# Fitting a minibinder to a phage tail protein

A loop phenylalanine, met by several binder side chains at once, was the landmark of this site on the tail completion and sheath stabilizer protein of an uncultured Caudovirales phage.

Target: MTIKQLISSHVAIMSANSMTYTFLHSETQFQNLMADEQLLPCVYLDMPMKYTPMIMSTGAFQKTYICVALFLFKSELDDNDTQQESIFVQAEAAQREFQISLENDVNNVRDLKVDTCVQVQNLFDTNMSGIMMPFTLRMINEDGVCL

Starting binder, three helices in 64 residues: SKKNKKRLKSTISFMFIRISSYYGGLEGLEKFLGKLDNMSEEELEEVEKEMRKEYKEFLREIRQ

Predicted complex (target, then binder):
């Protein structure tokens, strides 16, 4: 299982439990999102990612990824404070669901460390706002092969 | 305005986090965000302008 497949499965769980989220995971998709809001709300997984490989004494291969996820919602540039706060509340709930979902995946996730989350308002002067979550993720048996 | 400062800080923070997470990591993120909070709108506009130059080079570096 790749990191994209893992994150996609958790975004699907979030969508089944709350509101439907589009999963975006490439620079091209992010540029298209900036031009077309119809993909909101979304979870964007920033790519490319760096990873630290580890070969266990058993020969098992593990990776620790340095990741950034964004939980983006439609917002208008002229939204008032109450409207904007409602958007941040929704984005914070999405971030919390994502974190809990990954933490509960004990079969695929060895360790998850969330860094400081940041509110983003009308990113690049567009009609999208939300929460940016930097995190590190250690995956168990990513390739599923041990020789 | 307060809204414009928030938008500038958001875009600056996004670019900083993307670049930093790719090259080194996020040590000092809270200090960086604190510095942005103390800037005037004019100072934020200058930082955003300079950061966009670095961000363009970053995107060229990581292109496939």
């Amino acid at each position: 299982m790749t990191i994209k497949q893992l994150i996609s499965s958790h975004v699907a769980i979030m969508s089944a439990n709350s509101m439907t989220y589009t999963f975006l995971h490439s620079e091209t998709q992010f540029q298209n999102l900036m031009a077309d809001e119809q993909l909101l709300p979304c979870v964007y997984l920033d790519m490319p990612m760096k990873y630290t490989p580890m070969i266990m004494s058993t020969g098992a291969f593990q990776k620790t990824y340095i990741c950034v996820a964004l939980f983006l919602f439609k917002s208008e540039l002229d939204d008032n404070d109450t409207q904007q706060e409602s958007i941040f509340v929704q984005a914070e709930a999405a971030q919390r669901e994502f974190q809990i979902s990954l933490e509960n995946d004990v079969n695929n996730v060895r360790d998850l460390k969330v860094d400081t989350c940041v509110q983003v308002q009308n990113l690049f002067d567009t009609n999208m706002s939300g929460i940016m979550m930097p995190f590190t993720l250690r995956m168990i048996n990513e390739d599923g092969v041990c020789l | 305005s307060k809204k414009n400062k928030k938008r500038l800080k958001s875009t600056i923070s996004f670019m900083f986090i993307r670049i930093s997470s790719y090259y080194g990591g996020l040590e000092g993120l809270e200090k960086f965000l604190g510095k942005l909070d103390n800037m005037s709108e004019e100072e934020l506009e200058e930082v955003e302008k300079e950061m966009r130059k670095e961000y363009k080079e970053f995107l060229r570096e990581i292109r496939q």

Every structure and outcome here was computed, and none was measured. Each variant was built on the incumbent, the best design so far, and its swaps were carried forward only where stated.

## 1. M15->I and L59->F

Binder M15 rested on that phenylalanine, target F124, while L59 grazed target E27. Together, the swaps seemed highly unfavorable to predicted binding. No reliable pose emerged, and neither swap could be blamed alone.

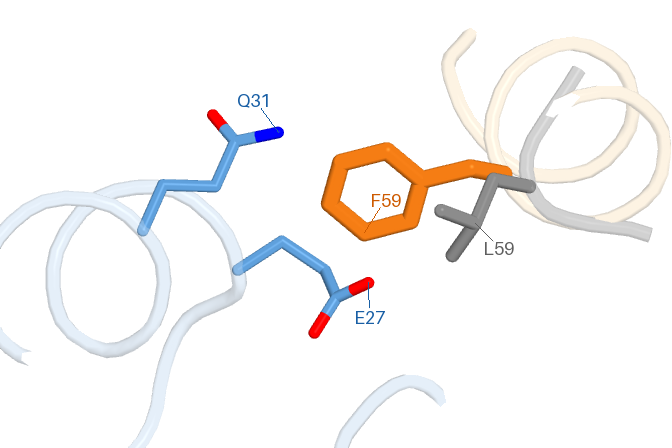
L59->F near target E27 and Q31, with the old side chain gray, the new orange and target residues blue. Throughout, dashed lines are the polar contacts of just the one model drawn; only those that persist from model to model count as bonds in the text.

## 2. S10->N and E30->N

Binder S10 lay against target V120 and Q121, hydrogen-bonding to the latter's backbone, and E30 bonded to target T116. With both swaps, predicted engagement was severely impaired. N10 kept the backbone bond, but N30 lost its partner and the pose shifted. Crowding at position 10 or the missing bond may have been responsible.

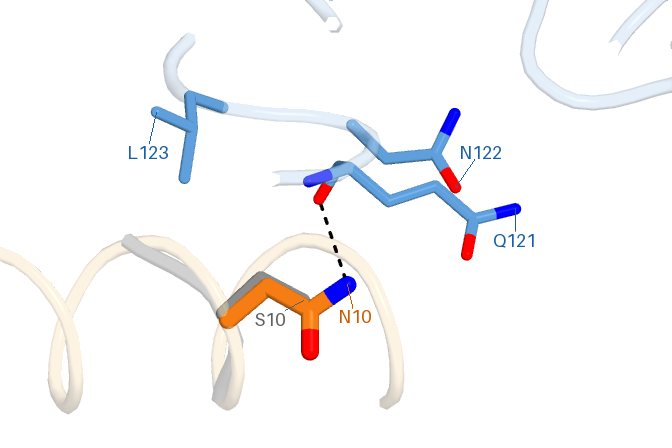
S10->N near target Q121, N122 and L123, with the old binder laid onto the new pose.

## 3. Y22->W and Y55->E

Binder Y22 lay on target K50 and bonded to it through its own backbone, while Y55 touched target F124. Given these swaps, the binder was expected to bind far worse. Its placement became uncertain. Extra bulk near the lysine or a charge beside the phenyl ring could have been costly.

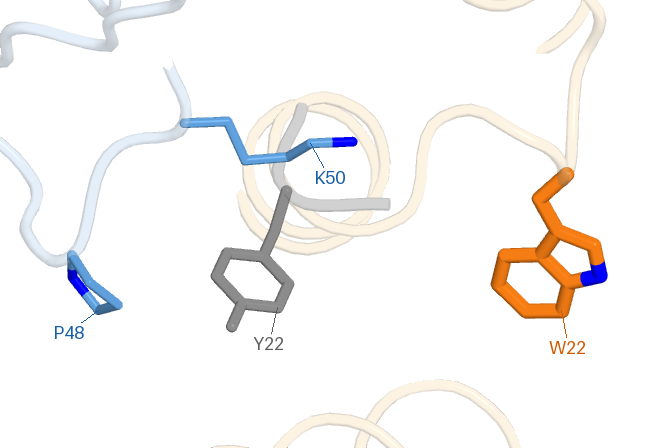
Y22->W near target P48 and K50, with the variant laid onto the earlier pose.

## 4. T11->W and S21->W

Binder T11 touched target F124 and bonded to its backbone, while S21 scarcely reached target I66 and V68. Following the swaps, the modelled complex was much less stable. W21 covered target I66, V68, P134 and F135, and W11 met target L123 and F124 but lost the hydrogen bond. Binder R7 also lost its salt bridge to target D125, and M15 left target F124. Added bulk apparently could not replace those interactions.

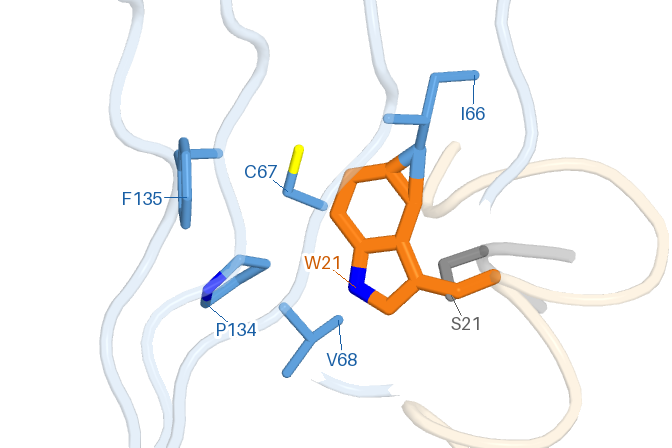
S21->W among target I66, V68, P134 and F135.

## 5. F58->Y

Binder F58 had no lasting target contact. With tyrosine present, the predicted hold stayed about the same. Y58 only brushed target D46, so its hydroxyl probably added little.

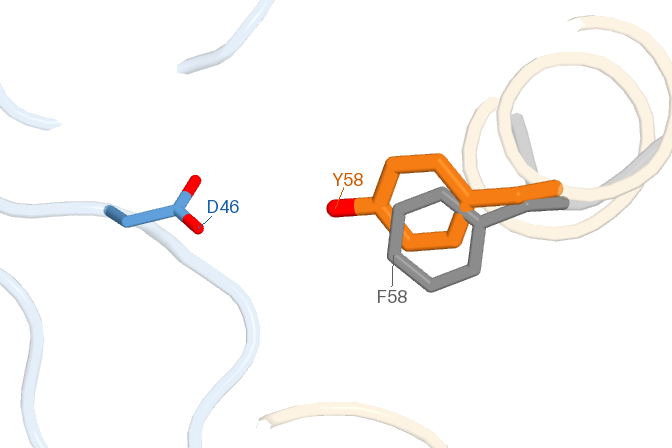
F58->Y near target D46.

## 6. F14->V

Binder F14 sat among target F30, L70, L123, F124 and M132. The swap seemed inconsequential for predicted binding. V14 touched target V120, L123 and M132, while binder R18 reached target F30. This repacking may have offset the missing ring.

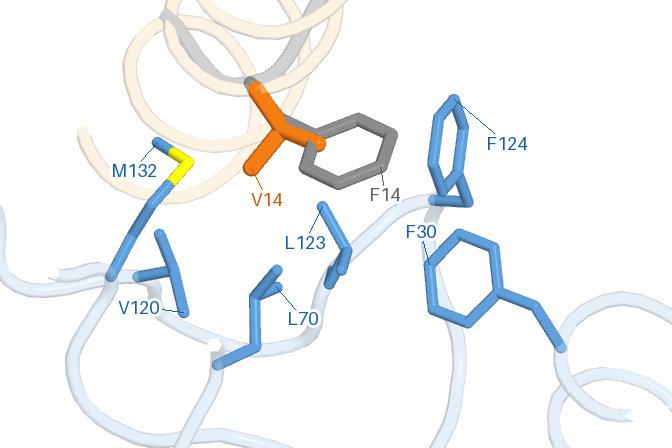
F14->V among target F30, L70, V120, L123, F124 and M132.

## 7. T11->N

Binder T11 held target F124 through packing and a bond to its backbone. When the binder took on asparagine, predicted engagement was enhanced, and this variant became the incumbent. N11 kept both interactions, so the contacts did not explain the gain. Its amide perhaps offered better bonding geometry.

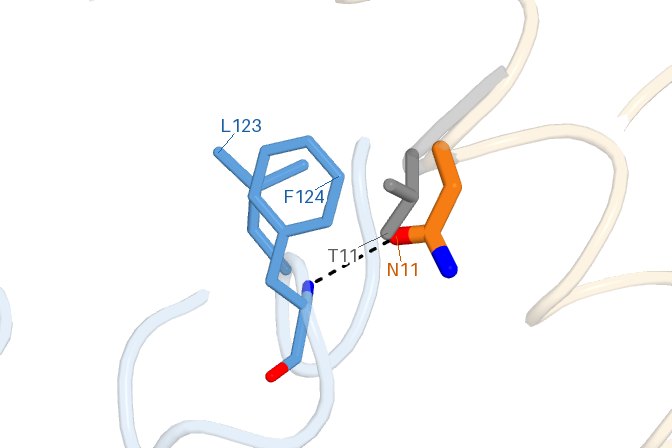
T11->N beside target L123 and F124.

## 8. S21->K and F58->Y

Binder S21 skimmed target D46, K50, I66 and V68, while F58 lacked a steady partner. Given both swaps, the binder was expected to bind better, and both entered the incumbent.

K21 stretched along target I66, C67 and V68, formed a salt bridge with D46 and bonded to the backbone of P48. Y58 grazed target D46 and M47, and binder Y22 settled onto target K50. Lysine plausibly suited a greasy surface ending in an acid, since it carries a charge on a hydrocarbon stem. The earlier neutrality of F58->Y pointed toward K21, although that swap was never tried alone.

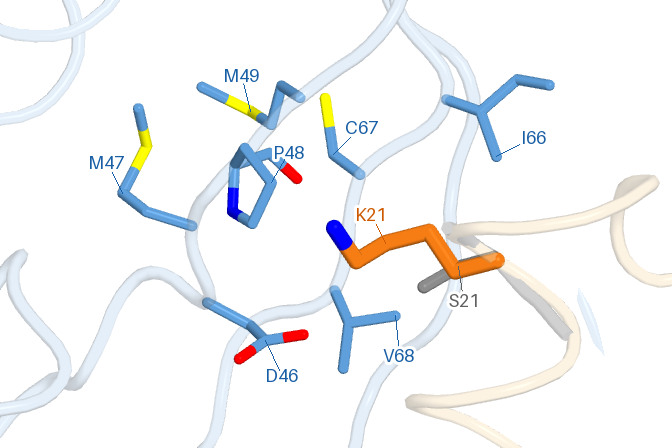
S21->K among target D46, P48, I66, C67 and V68.

## 9. Y58->N

Binder Y58 made only glancing contact with target D46 and M47. Following the swap, the modelled complex was less stable. N58 had no steady target contact, and binder Y22 stopped resting on target K50. An aromatic ring at 58 may have supported the interface indirectly.

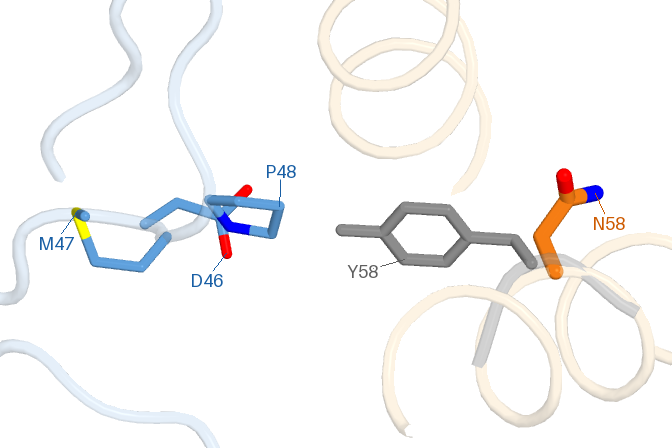
Y58->N near target D46, M47 and P48.

## 10. S10->N and K21->Y

Binder S10 bonded to the backbone of target Q121, and K21 paired with target D46. With both swaps present, the predicted hold loosened sharply. No dependable pose remained. Tyrosine could not supply the salt bridge, but S10->N had appeared in an earlier large loss, so either might have contributed.

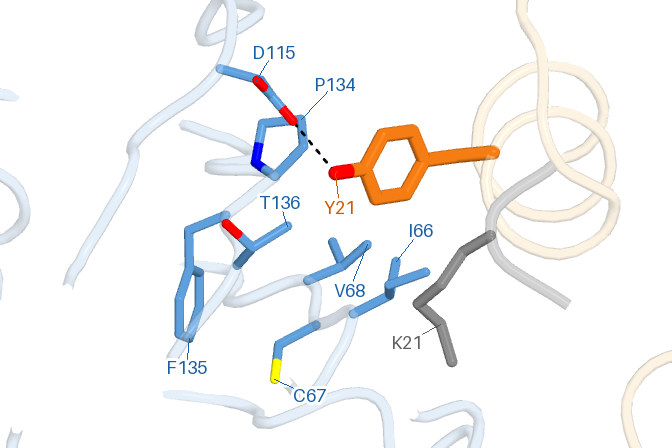
K21->Y near target I66, V68, D115, P134 and F135.

## 11. R63->S

Binder R63 formed a salt bridge with target E27. Its replacement seemed to matter little to predicted binding. S63 made no lasting contact, while binder K21 gained a bond to the backbone of target D46. The lost bridge, near the binder's end, was probably peripheral.

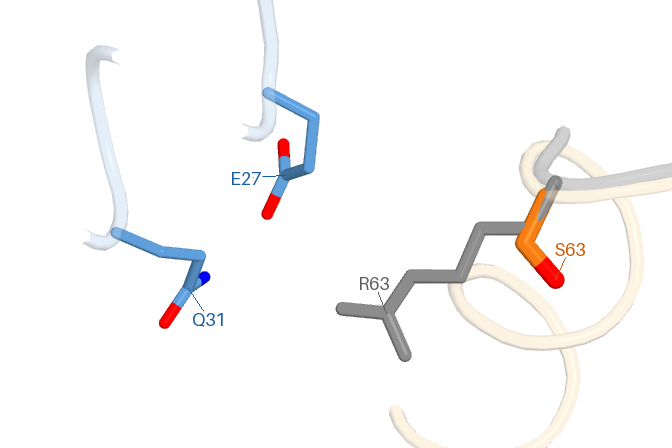
R63->S near target E27 and Q31.

## 12. S20->A

Binder S20 had no regular partner on the target. With alanine there, predicted engagement was preserved. Binder K21 again bonded to the backbone of target D46, but A20 stayed out of contact, which likely explained the tolerance.

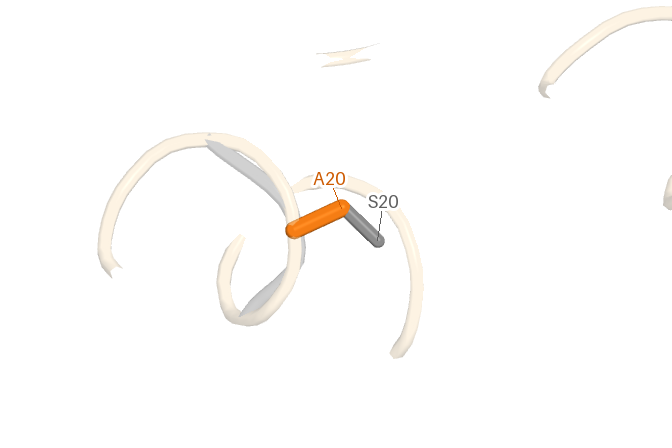
S20->A, with no target residue close enough to draw.

## 13. K21->Q and L33->I

Binder K21 linked target D46 and P48, while L33 leaned on target V118. Given these swaps, the binder was expected to bind worse. I33 retained that contact. Q21 still lay along target I66, C67 and V68 and bonded to the C67 backbone, but lost both of lysine's links. The missing charge was the likelier cause, though it was not isolated.

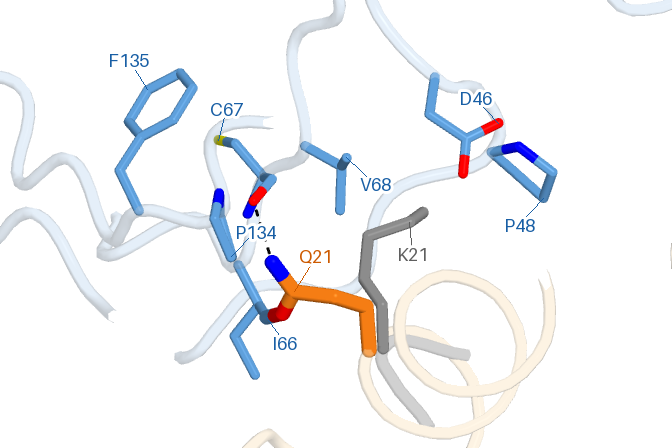
K21->Q among target D46, P48, I66, C67 and V68.

## 14. R7->H and S10->R

Binder R7 paired with target D125, and S10 met target V120 and the Q121 backbone. Following the swaps, the computed complex was less stable. R10 reached target F88 and bonded to Q119 and Q121, but H7 lost the salt bridge and binder N11 lost its bond to target F124. The new contacts apparently did not repay a weakened grip on that loop.

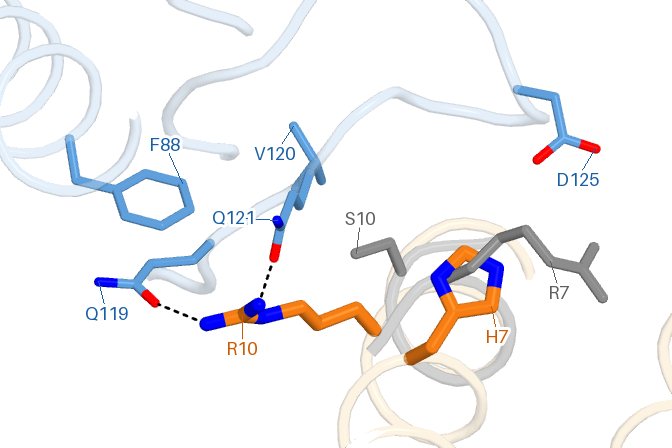
S10->R and R7->H near target F88, Q119, V120, Q121 and D125.

## 15. K3->D and Y55->M

Binder K3 bonded to the backbone of target L77, while Y55 now only brushed target F124. With both swaps present, the predicted hold was about unchanged. Neither new residue kept steady contact, suggesting that both interactions were dispensable.

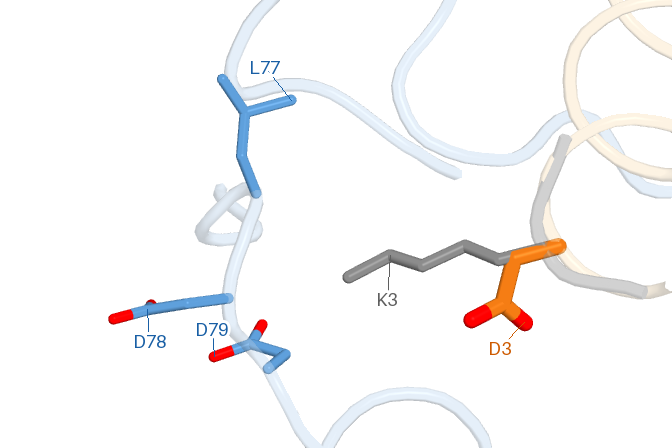
K3->D near target L77, D78 and D79.

## 16. M15->L

Binder M15 lay against target F124. Leucine seemed strongly unfavorable to predicted binding. L15 still touched the same residue, so the contacts left the loss unexplained. Methionine's flexible, unbranched chain may have fitted where branched ones could not, consistent with the earlier isoleucine variant.

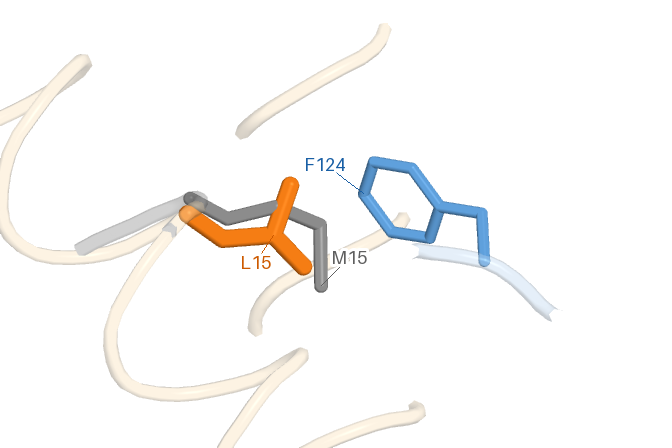
M15->L beside target F124.

## 17. L29->W

Binder L29 hardly reached target T116 and P134. When the binder took on tryptophan, predicted engagement was enhanced, and the swap was kept. W29 spread over target D115, V118, M132 and P134 and bonded to the T116 backbone, while binder L26 gained contact with target F135. The indole probably filled unused hydrophobic space while supplying a hydrogen-bond donor.

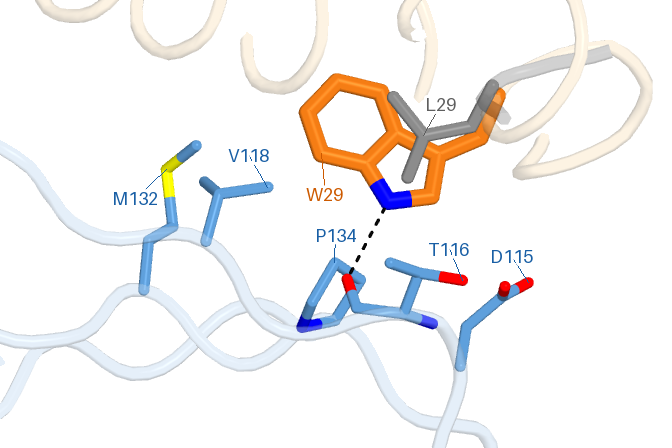
L29->W among target D115, T116, V118, M132 and P134.

## The resulting design and its lessons

The best design carried T11->N, S21->K, L29->W and F58->Y. It was predicted to bind far better than the start, with a confidently modelled interface.

Final binder: SKKNKKRLKSNISFMFIRISKYYGGLEGWEKFLGKLDNMSEEELEEVEKEMRKEYKEYLREIRQ

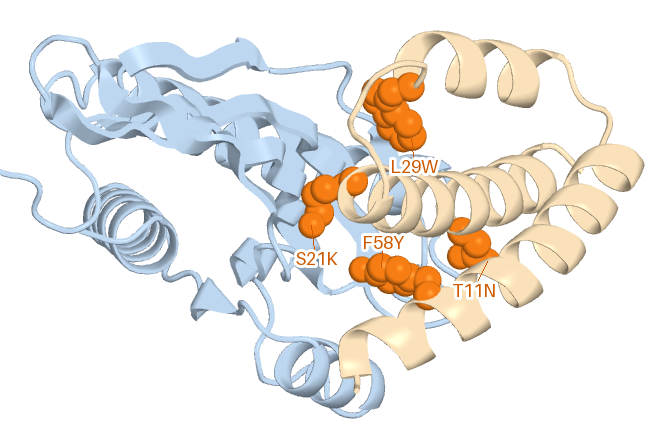
The final complex, with the target pale blue, the binder pale orange and side chains that differ from the start as orange spheres.

The predictions favored a binder that held the loop around target F124 with asparagine at 11 and methionine at 15. They also favored a long, positive side chain at 21 reaching target D46, tryptophan at 29 over target V118, M132 and P134, and an aromatic ring at 58. Binder position 14 sat in a hydrophobic patch that accepted phenylalanine or valine, while positions 3, 20 and 63 tolerated the swaps tried.

The clearest things to avoid were leucine at binder position 15 and asparagine at 58. Less certainly, because the swaps came in pairs, the predictions favored keeping serine at 10 and arginine at 7, opposite target D125, and avoiding bulky aromatics at binder positions 11 and 21.